# Nanobody mutations against a Panicum virgatum protein

The target was the ubiquitin-like protease family profile domain-containing protein from Panicum virgatum.

Target sequence: MMKLAEEMKCNVGFLDPQIFSATVVQFKSNDVIQAIKKAMNHDYVVSAFNTGSHWVLVIIAMKWNVVWYLDSSKGFPLRKFKDVVTVVNWAYSEYIDPKMKKK

Starting nanobody, numbered sequentially: QVQLVESGGGLVQAGGSLRLSCTASGRTSSIELMAWFRQAPGKERDRVSAITSSGSLTWYHDSVKGRFTISRDNAKNTVYLQMNSLKPEDTAVYYCAADKDPSKLPRYGADYWGQGTQVTVSS

Structure prediction before any mutation:
Amino acid sequence: MMKLAEEMKCNVGFLDPQIFSATVVQFKSNDVIQAIKKAMNHDYVVSAFNTGSHWVLVIIAMKWNVVWYLDSSKGFPLRKFKDVVTVVNWAYSEYIDPKMKKK
Amino acid sequence: QVQLVESGGGLVQAGGSLRLSCTASGRTSSIELMAWFRQAPGKERDRVSAITSSGSLTWYHDSVKGRFTISRDNAKNTVYLQMNSLKPEDTAVYYCAADKDPSKLPRYGADYWGQGTQVTVSS
């Protein structure tokens, strides 16, 4: 991942997989939110993610508000991925200035 | 259609505690997020806390972390806000809100709103 980022000349950040995991999302979601917020100054944020049963690769495209994952097995529960997307969107909402409030 | 009814507001001295309740009725199966907002006099409505319908995720505004706790009772379609160590700055009308999209923290345009309950914290 770092090698690819250098070739593309993208601003890439990384999350600590011990913080960015299914267990921490479930039990310490505020900690995950803060970690993602600290990485929001990058174009892409990448992390290995422990689903509890195996590892997947998660890529957050910050400018496009998109989350991708690469899963080598069919074992990543949809609800757990929805929780990851929810936490990313909550971190993004905290990162954005309140001046972007909708009427 | 969903109706949200708040209760539990009142007058309390600084350092005190209150527990707010919000009960949802109607077509509640589509609700994926419930949240609390507050609006102090002369200020815009601001986010306080949120919880997903599964209860798997919670969120707190920095100004209330460690003092407020959001929880839910799915059997009663009720969300609670336990407010401890209250400060005069917490004085506001507190609104319950609900949304069909759990990935969006409720904004001014949440799908459903309650009527609000007044919380007043005296110094």
């Amino acid at each position: 991942m770092m090698k690819l980022a250098e070739e593309m000349k993208c601003n890439v950040g990384f999350l600590d997989p011990q913080i960015f995991s299914a267990t921490v999302v479930q039990f310490k979601s505020n900690d995950v939110i803060q970690a993602i917020k600290k990485a929001m100054n990058h174009d892409y944020v990448v992390s290995a993610f422990n689903t509890g049963s195996h590892w997947v690769l998660v890529i957050i495209a910050m400018k496009w508000n998109v989350v991708w994952y690469l899963d080598s097995s069919k074992g990543f529960p949809l609800r757990k991925f929805k929780d990851v997307v929810t936490v990313v969107n909550w971190a993004y909402s905290e990162y954005i200035d309140p001046k972007m409030k909708k009427k | 259609q969903v109706q949200l009814v708040e209760s539990g507001g009142g007058l309390v001295q600084a350092g005190g505690s209150l527990r707010l309740s919000c009960t949802a009725s109607g077509r509640t199966s589509s609700i994926e997020l419930m949240a609390w907002f507050r609006q102090a006099p002369g200020k815009e409505r601001d986010r306080v806390s949120a919880i997903t319908s599964s209860g798997s995720l919670t969120w707190y505004h920095d100004s209330v972390k460690g003092r407020f706790t959001i929880s839910r009772d799915n059997a009663k379609n009720t969300v609670y806000l336990q407010m401890n160590s209250l400060k005069p700055e917490d004085t506001a009308v507190y609104y319950c809100a609900a949304d069909k999209d759990p990935s969006k923290l409720p904004r001014y345009g949440a799908d459903y709103w309650g009527q609000g309950t007044q919380v007043t914290v005296s110094s």

All structures and binding effects here were computed rather than measured, and may be mistaken.

## CDR2, CDR3 and the helix around target W90

Round 1 combined L57E and Y108H. In the binder's CDR2, L57 lay against target V25, D83, T86, V87 and W90, while Y108 in CDR3 had no lasting contact. The variant was inferior by the score to the starting design. It could not be placed reliably, perhaps because glutamate brought charge into a largely nonpolar patch beside the acidic target D83.

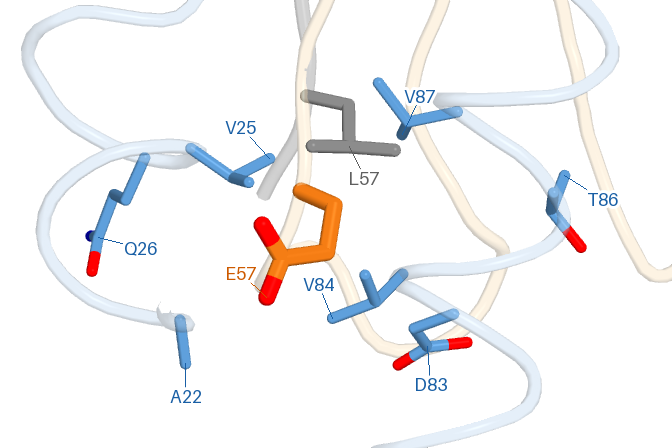
L57E among target V25, D83, T86 and V87, with the old side chain gray, the new one orange and target residues blue. Here and below, any dashes link polar atoms that lie close in one sampled model; the text goes by what most predictions agree on, which may be fewer bonds.

Round 2 tried W59F alone. Binder W59 rested against target W90 and E94 and hydrogen-bonded to the latter. By the score, phenylalanine was inferior. No dependable pose emerged, suggesting that the smaller ring, which lacks a hydrogen-bond donor, could not stand in for the indole.

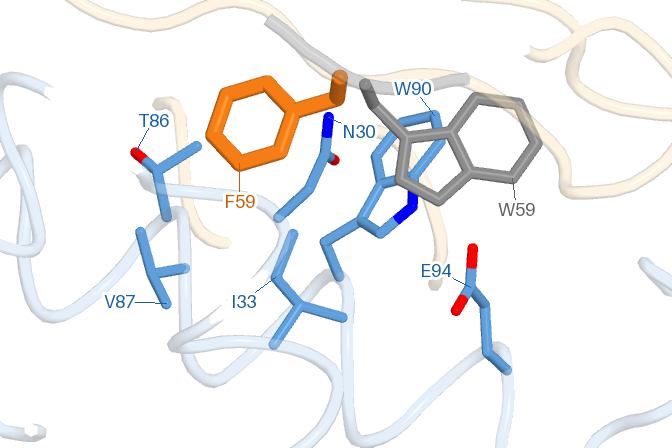
W59F near target I33, W90 and E94.

Round 3 changed the same tryptophan with W59V and added P102R in CDR3, where the proline backbone hydrogen-bonded to target W90. The pair was superior by the score and became the working design. In a shifted pose, V59 touched target I33 and W90, while R102 formed a salt bridge with target D83 and hydrogen bonds to target T86 and the K82 backbone. Arginine's polar network plausibly helped, though neither mutation was isolated.

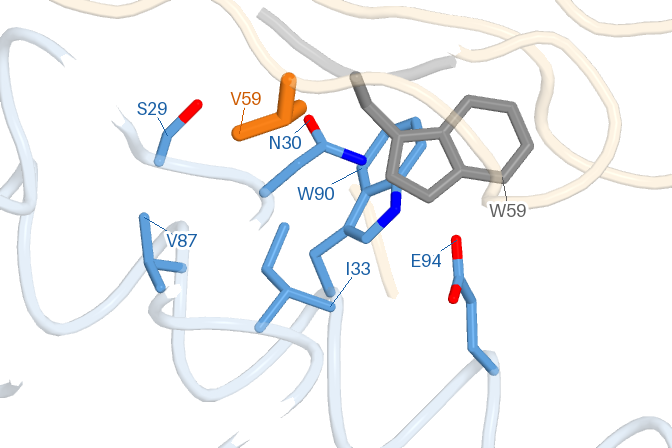
W59V beside target I33, V87 and W90.

Round 4 paired V59W with P106N. Binder V59 contacted target I33 and W90, and P106 leaned on target N89 and W90. The result was inferior by the score to the working design. Its placement was uncertain; losing proline's rigidity and packing, or fitting a large ring into the shifted interface, could have been responsible.

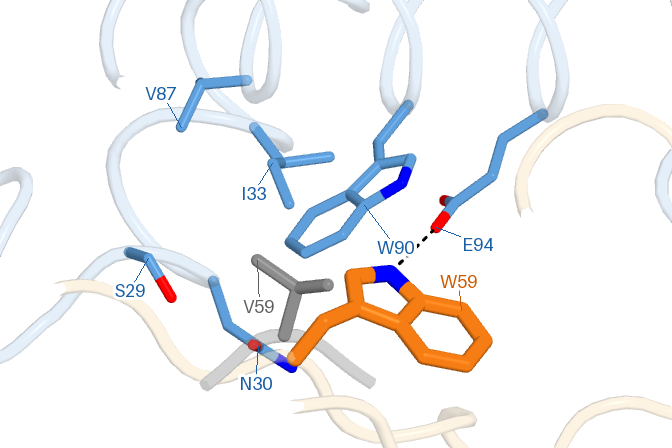
V59W with target N30, I33, W90 and E94.

Round 5 replaced that valine through V59M, alongside R107N. Binder R107 hydrogen-bonded to target N89 and touched target Y92. The score was essentially unchanged, and neither mutation was kept. M59 reached target T86 and V87 as well as I33 and W90, while N107 hydrogen-bonded to target S93. Methionine's wider packing may have offset the lost arginine contacts.

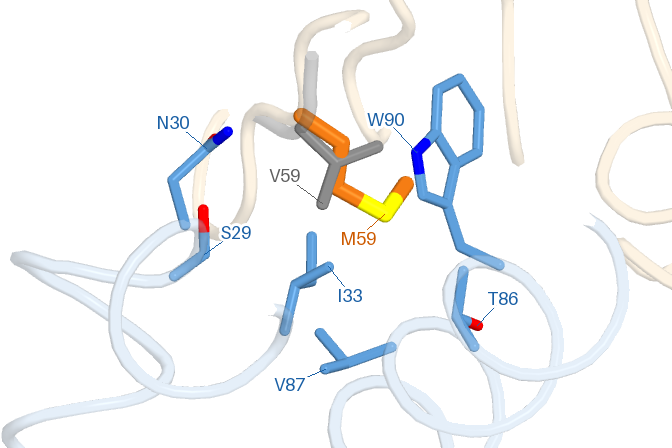
V59M among target I33, T86, V87 and W90.

## The three loops along target K82 to S93

Round 6 introduced L33F and R107P. In CDR1, L33 only grazed target T86, whereas R107 engaged target N89 and Y92. This variant proved far inferior by the score. No convincing pose was found. Proline may have distorted CDR3 while removing a hydrogen bond, or phenylalanine may have crowded its neighbors.

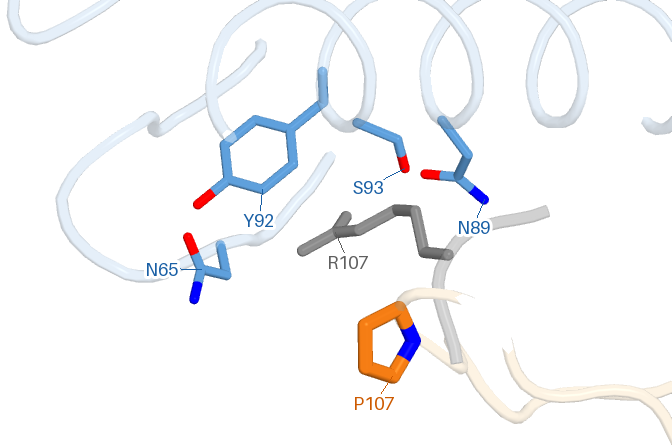
R107P, with the variant overlaid on the earlier pose, near target N89, Y92 and S93.

Round 7 tested L57F with R107V. Binder L57 nestled among target V25, D83, T86 and V87, and R107 still met target N89 and Y92. The score marked the pair as inferior. F57 kept leucine's partners and added target S29, but V107 had no stable contact, and binder S56 lost its hydrogen bond to target D83. Those polar losses probably outweighed the added packing.

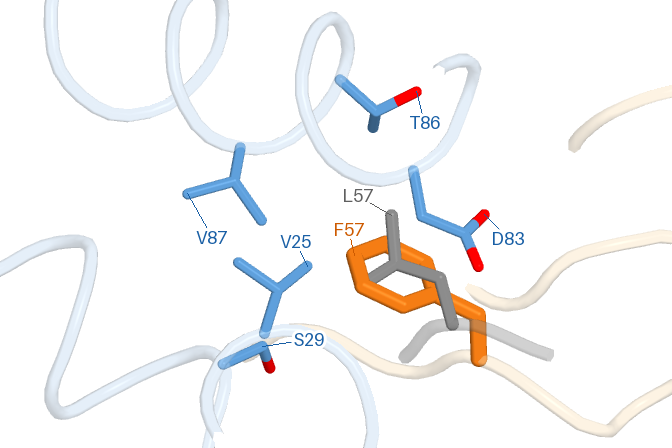
L57F against target V25, S29, D83, T86 and V87.

Round 8 made S103N at a CDR3 position with no persistent target contact. It came out about level by the score and was not adopted. N103 likewise found no partner, which may explain the tolerance, although binder R102 lost two hydrogen bonds.

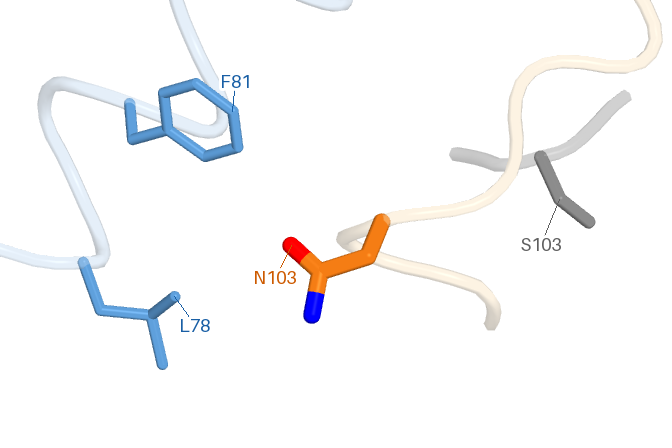
S103N near target L78 and F81, with the old binder overlaid on the new pose.

Round 9 joined E32S to T58R. Binder E32 formed a salt bridge with target K82, and the T58 backbone hydrogen-bonded to target S29. Together they were inferior by the score. The pose moved, with R58 retaining the backbone bond and S32 merely touching target K82. Loss of the charge pair was a likely cost.

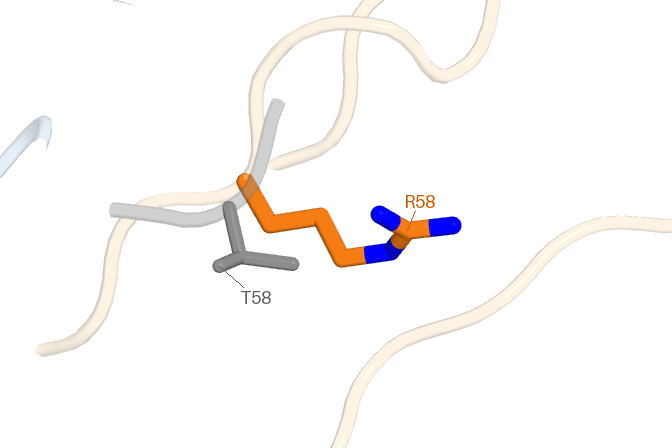
T58R, with no target residue close enough to draw.

Round 10 brought in L57H and R102H. Binder L57 occupied the patch around target V25 and V87, while R102 engaged target K82, D83 and T86. By the score, the double mutant was far inferior. Its position could not be established. Histidine is more polar than leucine, and shorter than arginine and mostly uncharged, so both sites may have suffered.

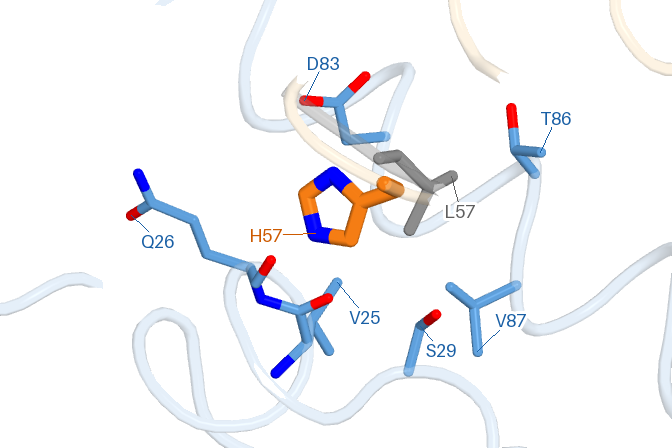
L57H amid target V25, D83, T86 and V87.

Round 11 combined L33Y and S56E. Binder L33 brushed target T86, and S56 hydrogen-bonded to target D83. The variant was inferior by the score. It gave no trustworthy pose. Repulsion between E56 and target D83 was a plausible cause, though tyrosine's bulk could also have mattered.

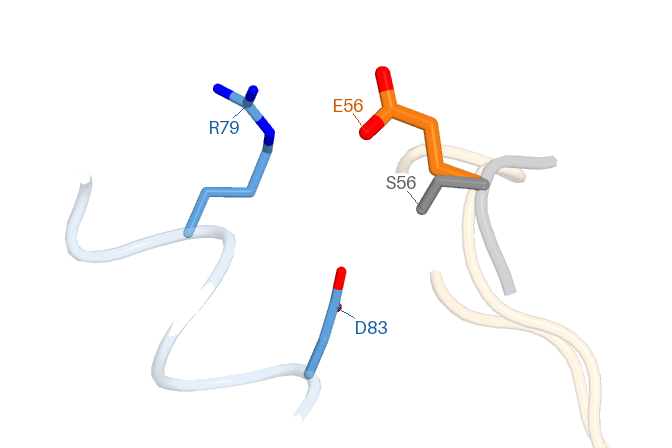
S56E beside target R79 and D83.

## The CDR2 strand and the CDR3 flank

Round 12 applied T58R alone, at the binder residue whose backbone bonded to target S29. It was superior by the score and entered the working design. R58 preserved that bond, while framework R47 gained a hydrogen bond to the target W90 backbone and lost its salt bridge with target D97. These contacts did not clearly explain the gain, but the comparison pointed to E32S as the liability in round 9.

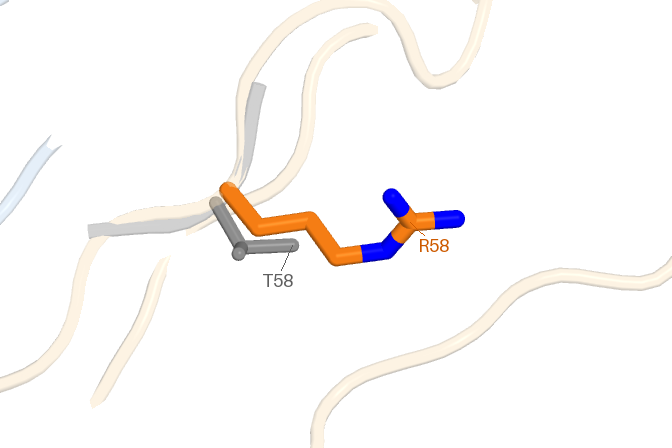
T58R, without any target residue within drawing range.

Round 13 coupled V59W with Y108G. Binder V59 sat against target I33 and W90, while Y108 skimmed target S93, E94 and K101. Far superior by the score, this became the working design. The pose shifted: W59 packed against target N30 and W90 and hydrogen-bonded to N30, while G108 made no lasting contact. Binder R58 gained a backbone-to-backbone bond with target V25, and S54 reached target R79. Since V59W had also featured in the inferior round 4, context probably mattered: removing tyrosine, keeping P106 or having R58 may have allowed this arrangement.

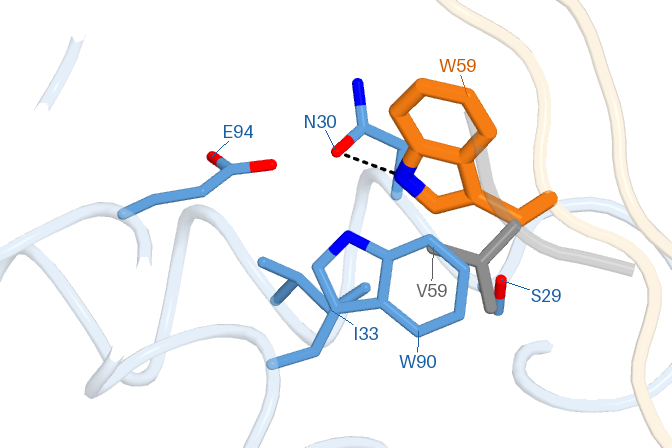
V59W near target S29, N30, I33 and W90.

## CDR1 and the middle of CDR3

Round 14 made E32G and R102I. Binder E32 paired with target K82, while R102 formed a salt bridge with target D83 and a hydrogen bond with target T86. The score placed this variant as far inferior. G32 scarcely reached target K82, and I102 lay against target K82, V85 and T86, with a backbone bond to target N89. Binder R58 also lost its bonds to target V25 and Q26. Nonpolar packing apparently could not replace the two charge pairs.

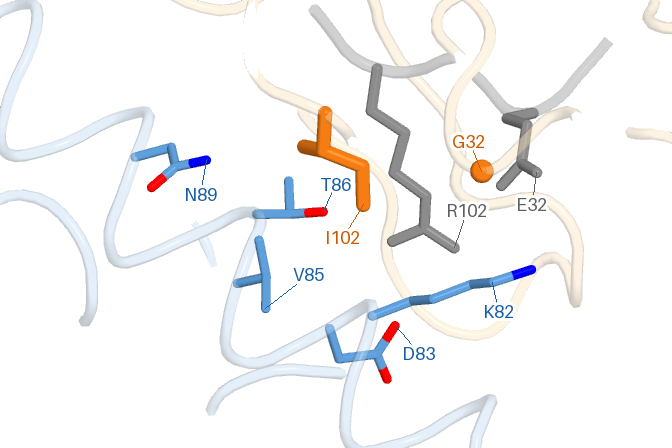
R102I and E32G with target K82, D83, V85, T86 and N89.

Round 15 tested L105N, at a binder leucine in only glancing contact with target W90. The single mutation was far inferior by the score. N105 grazed target S93 in a shifted pose, where binder R47 lost target W90 and E94, and S54 lost target R79. Leucine's own slight contact did not explain so large an effect; it may have supported the shape of CDR3.

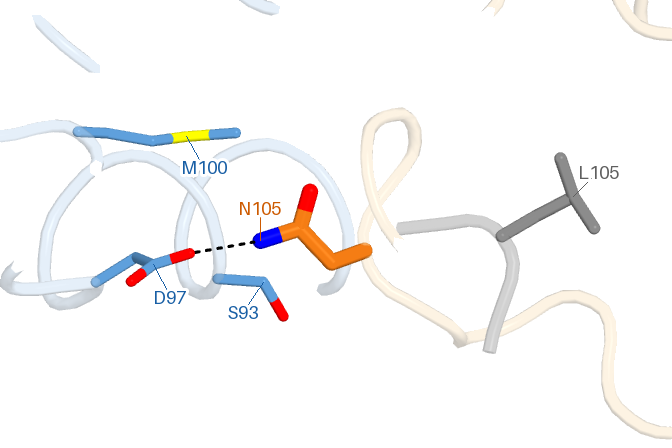
L105N near target S93, D97 and M100, with the old binder superimposed on the new pose.

Round 16 paired P106K with R107S. Binder P106 rested on target W90, and R107 lightly touched target S93 and M100. By the score, the result was far inferior. The binder shifted, leaving K106 just brushing target N65 and S107 without a steady partner. Binder R47 and S54 lost the same contacts as in round 15, again suggesting that this stretch of CDR3 helped set the orientation.

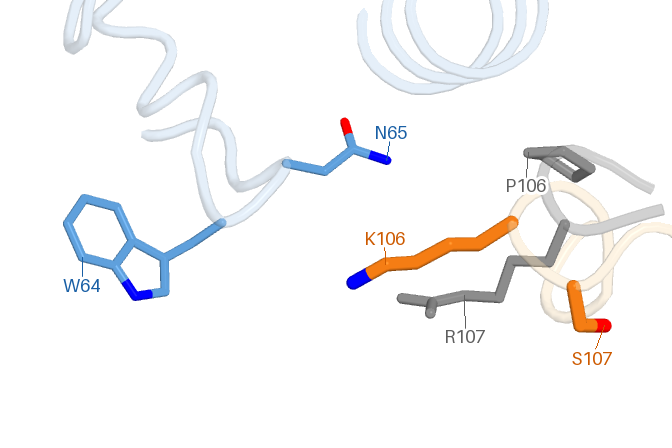
P106K and R107S near target W64 and N65, with the old binder superimposed on the new pose.

## The whole interface

The best design came from round 13 and carried T58R, P102R and Y108G, with W59 restored. It was far superior by the score to the start, and its interface was predicted with confidence.

Final sequence: QVQLVESGGGLVQAGGSLRLSCTASGRTSSIELMAWFRQAPGKERDRVSAITSSGSLRWYHDSVKGRFTISRDNAKNTVYLQMNSLKPEDTAVYYCAADKDRSKLPRGGADYWGQGTQVTVSS

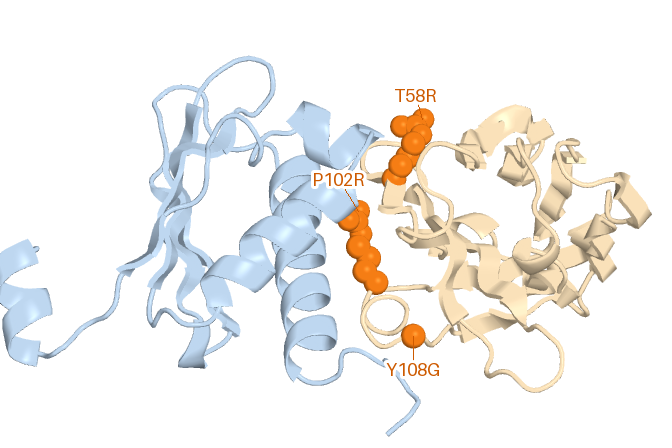
The final complex, with the target pale blue, the binder pale orange and side chains differing from the start as orange spheres.

The predictions favored a nonpolar center, with binder L57 against target V25 and T86, and binder W59 and P106 against target W90. Around it they favored complementary charges: binder E32 with target K82, R102 with target D83, and framework R47 with target E94. In CDR2 they favored a small polar residue at 56, bonding to target D83, and arginine at 58, whose backbone paired with target V25, Q26 and S29. In CDR3 they favored leucine at 105 and, alongside W59, glycine at 108.

They disfavored variants with acidic side chains near target D83, polar or aromatic replacements for binder L57, aromatic rings at binder position 33, lost charges at 32 and 102, or polar replacements for L105 and P106. Most of those warnings came from paired mutations, so the individual effects remained uncertain.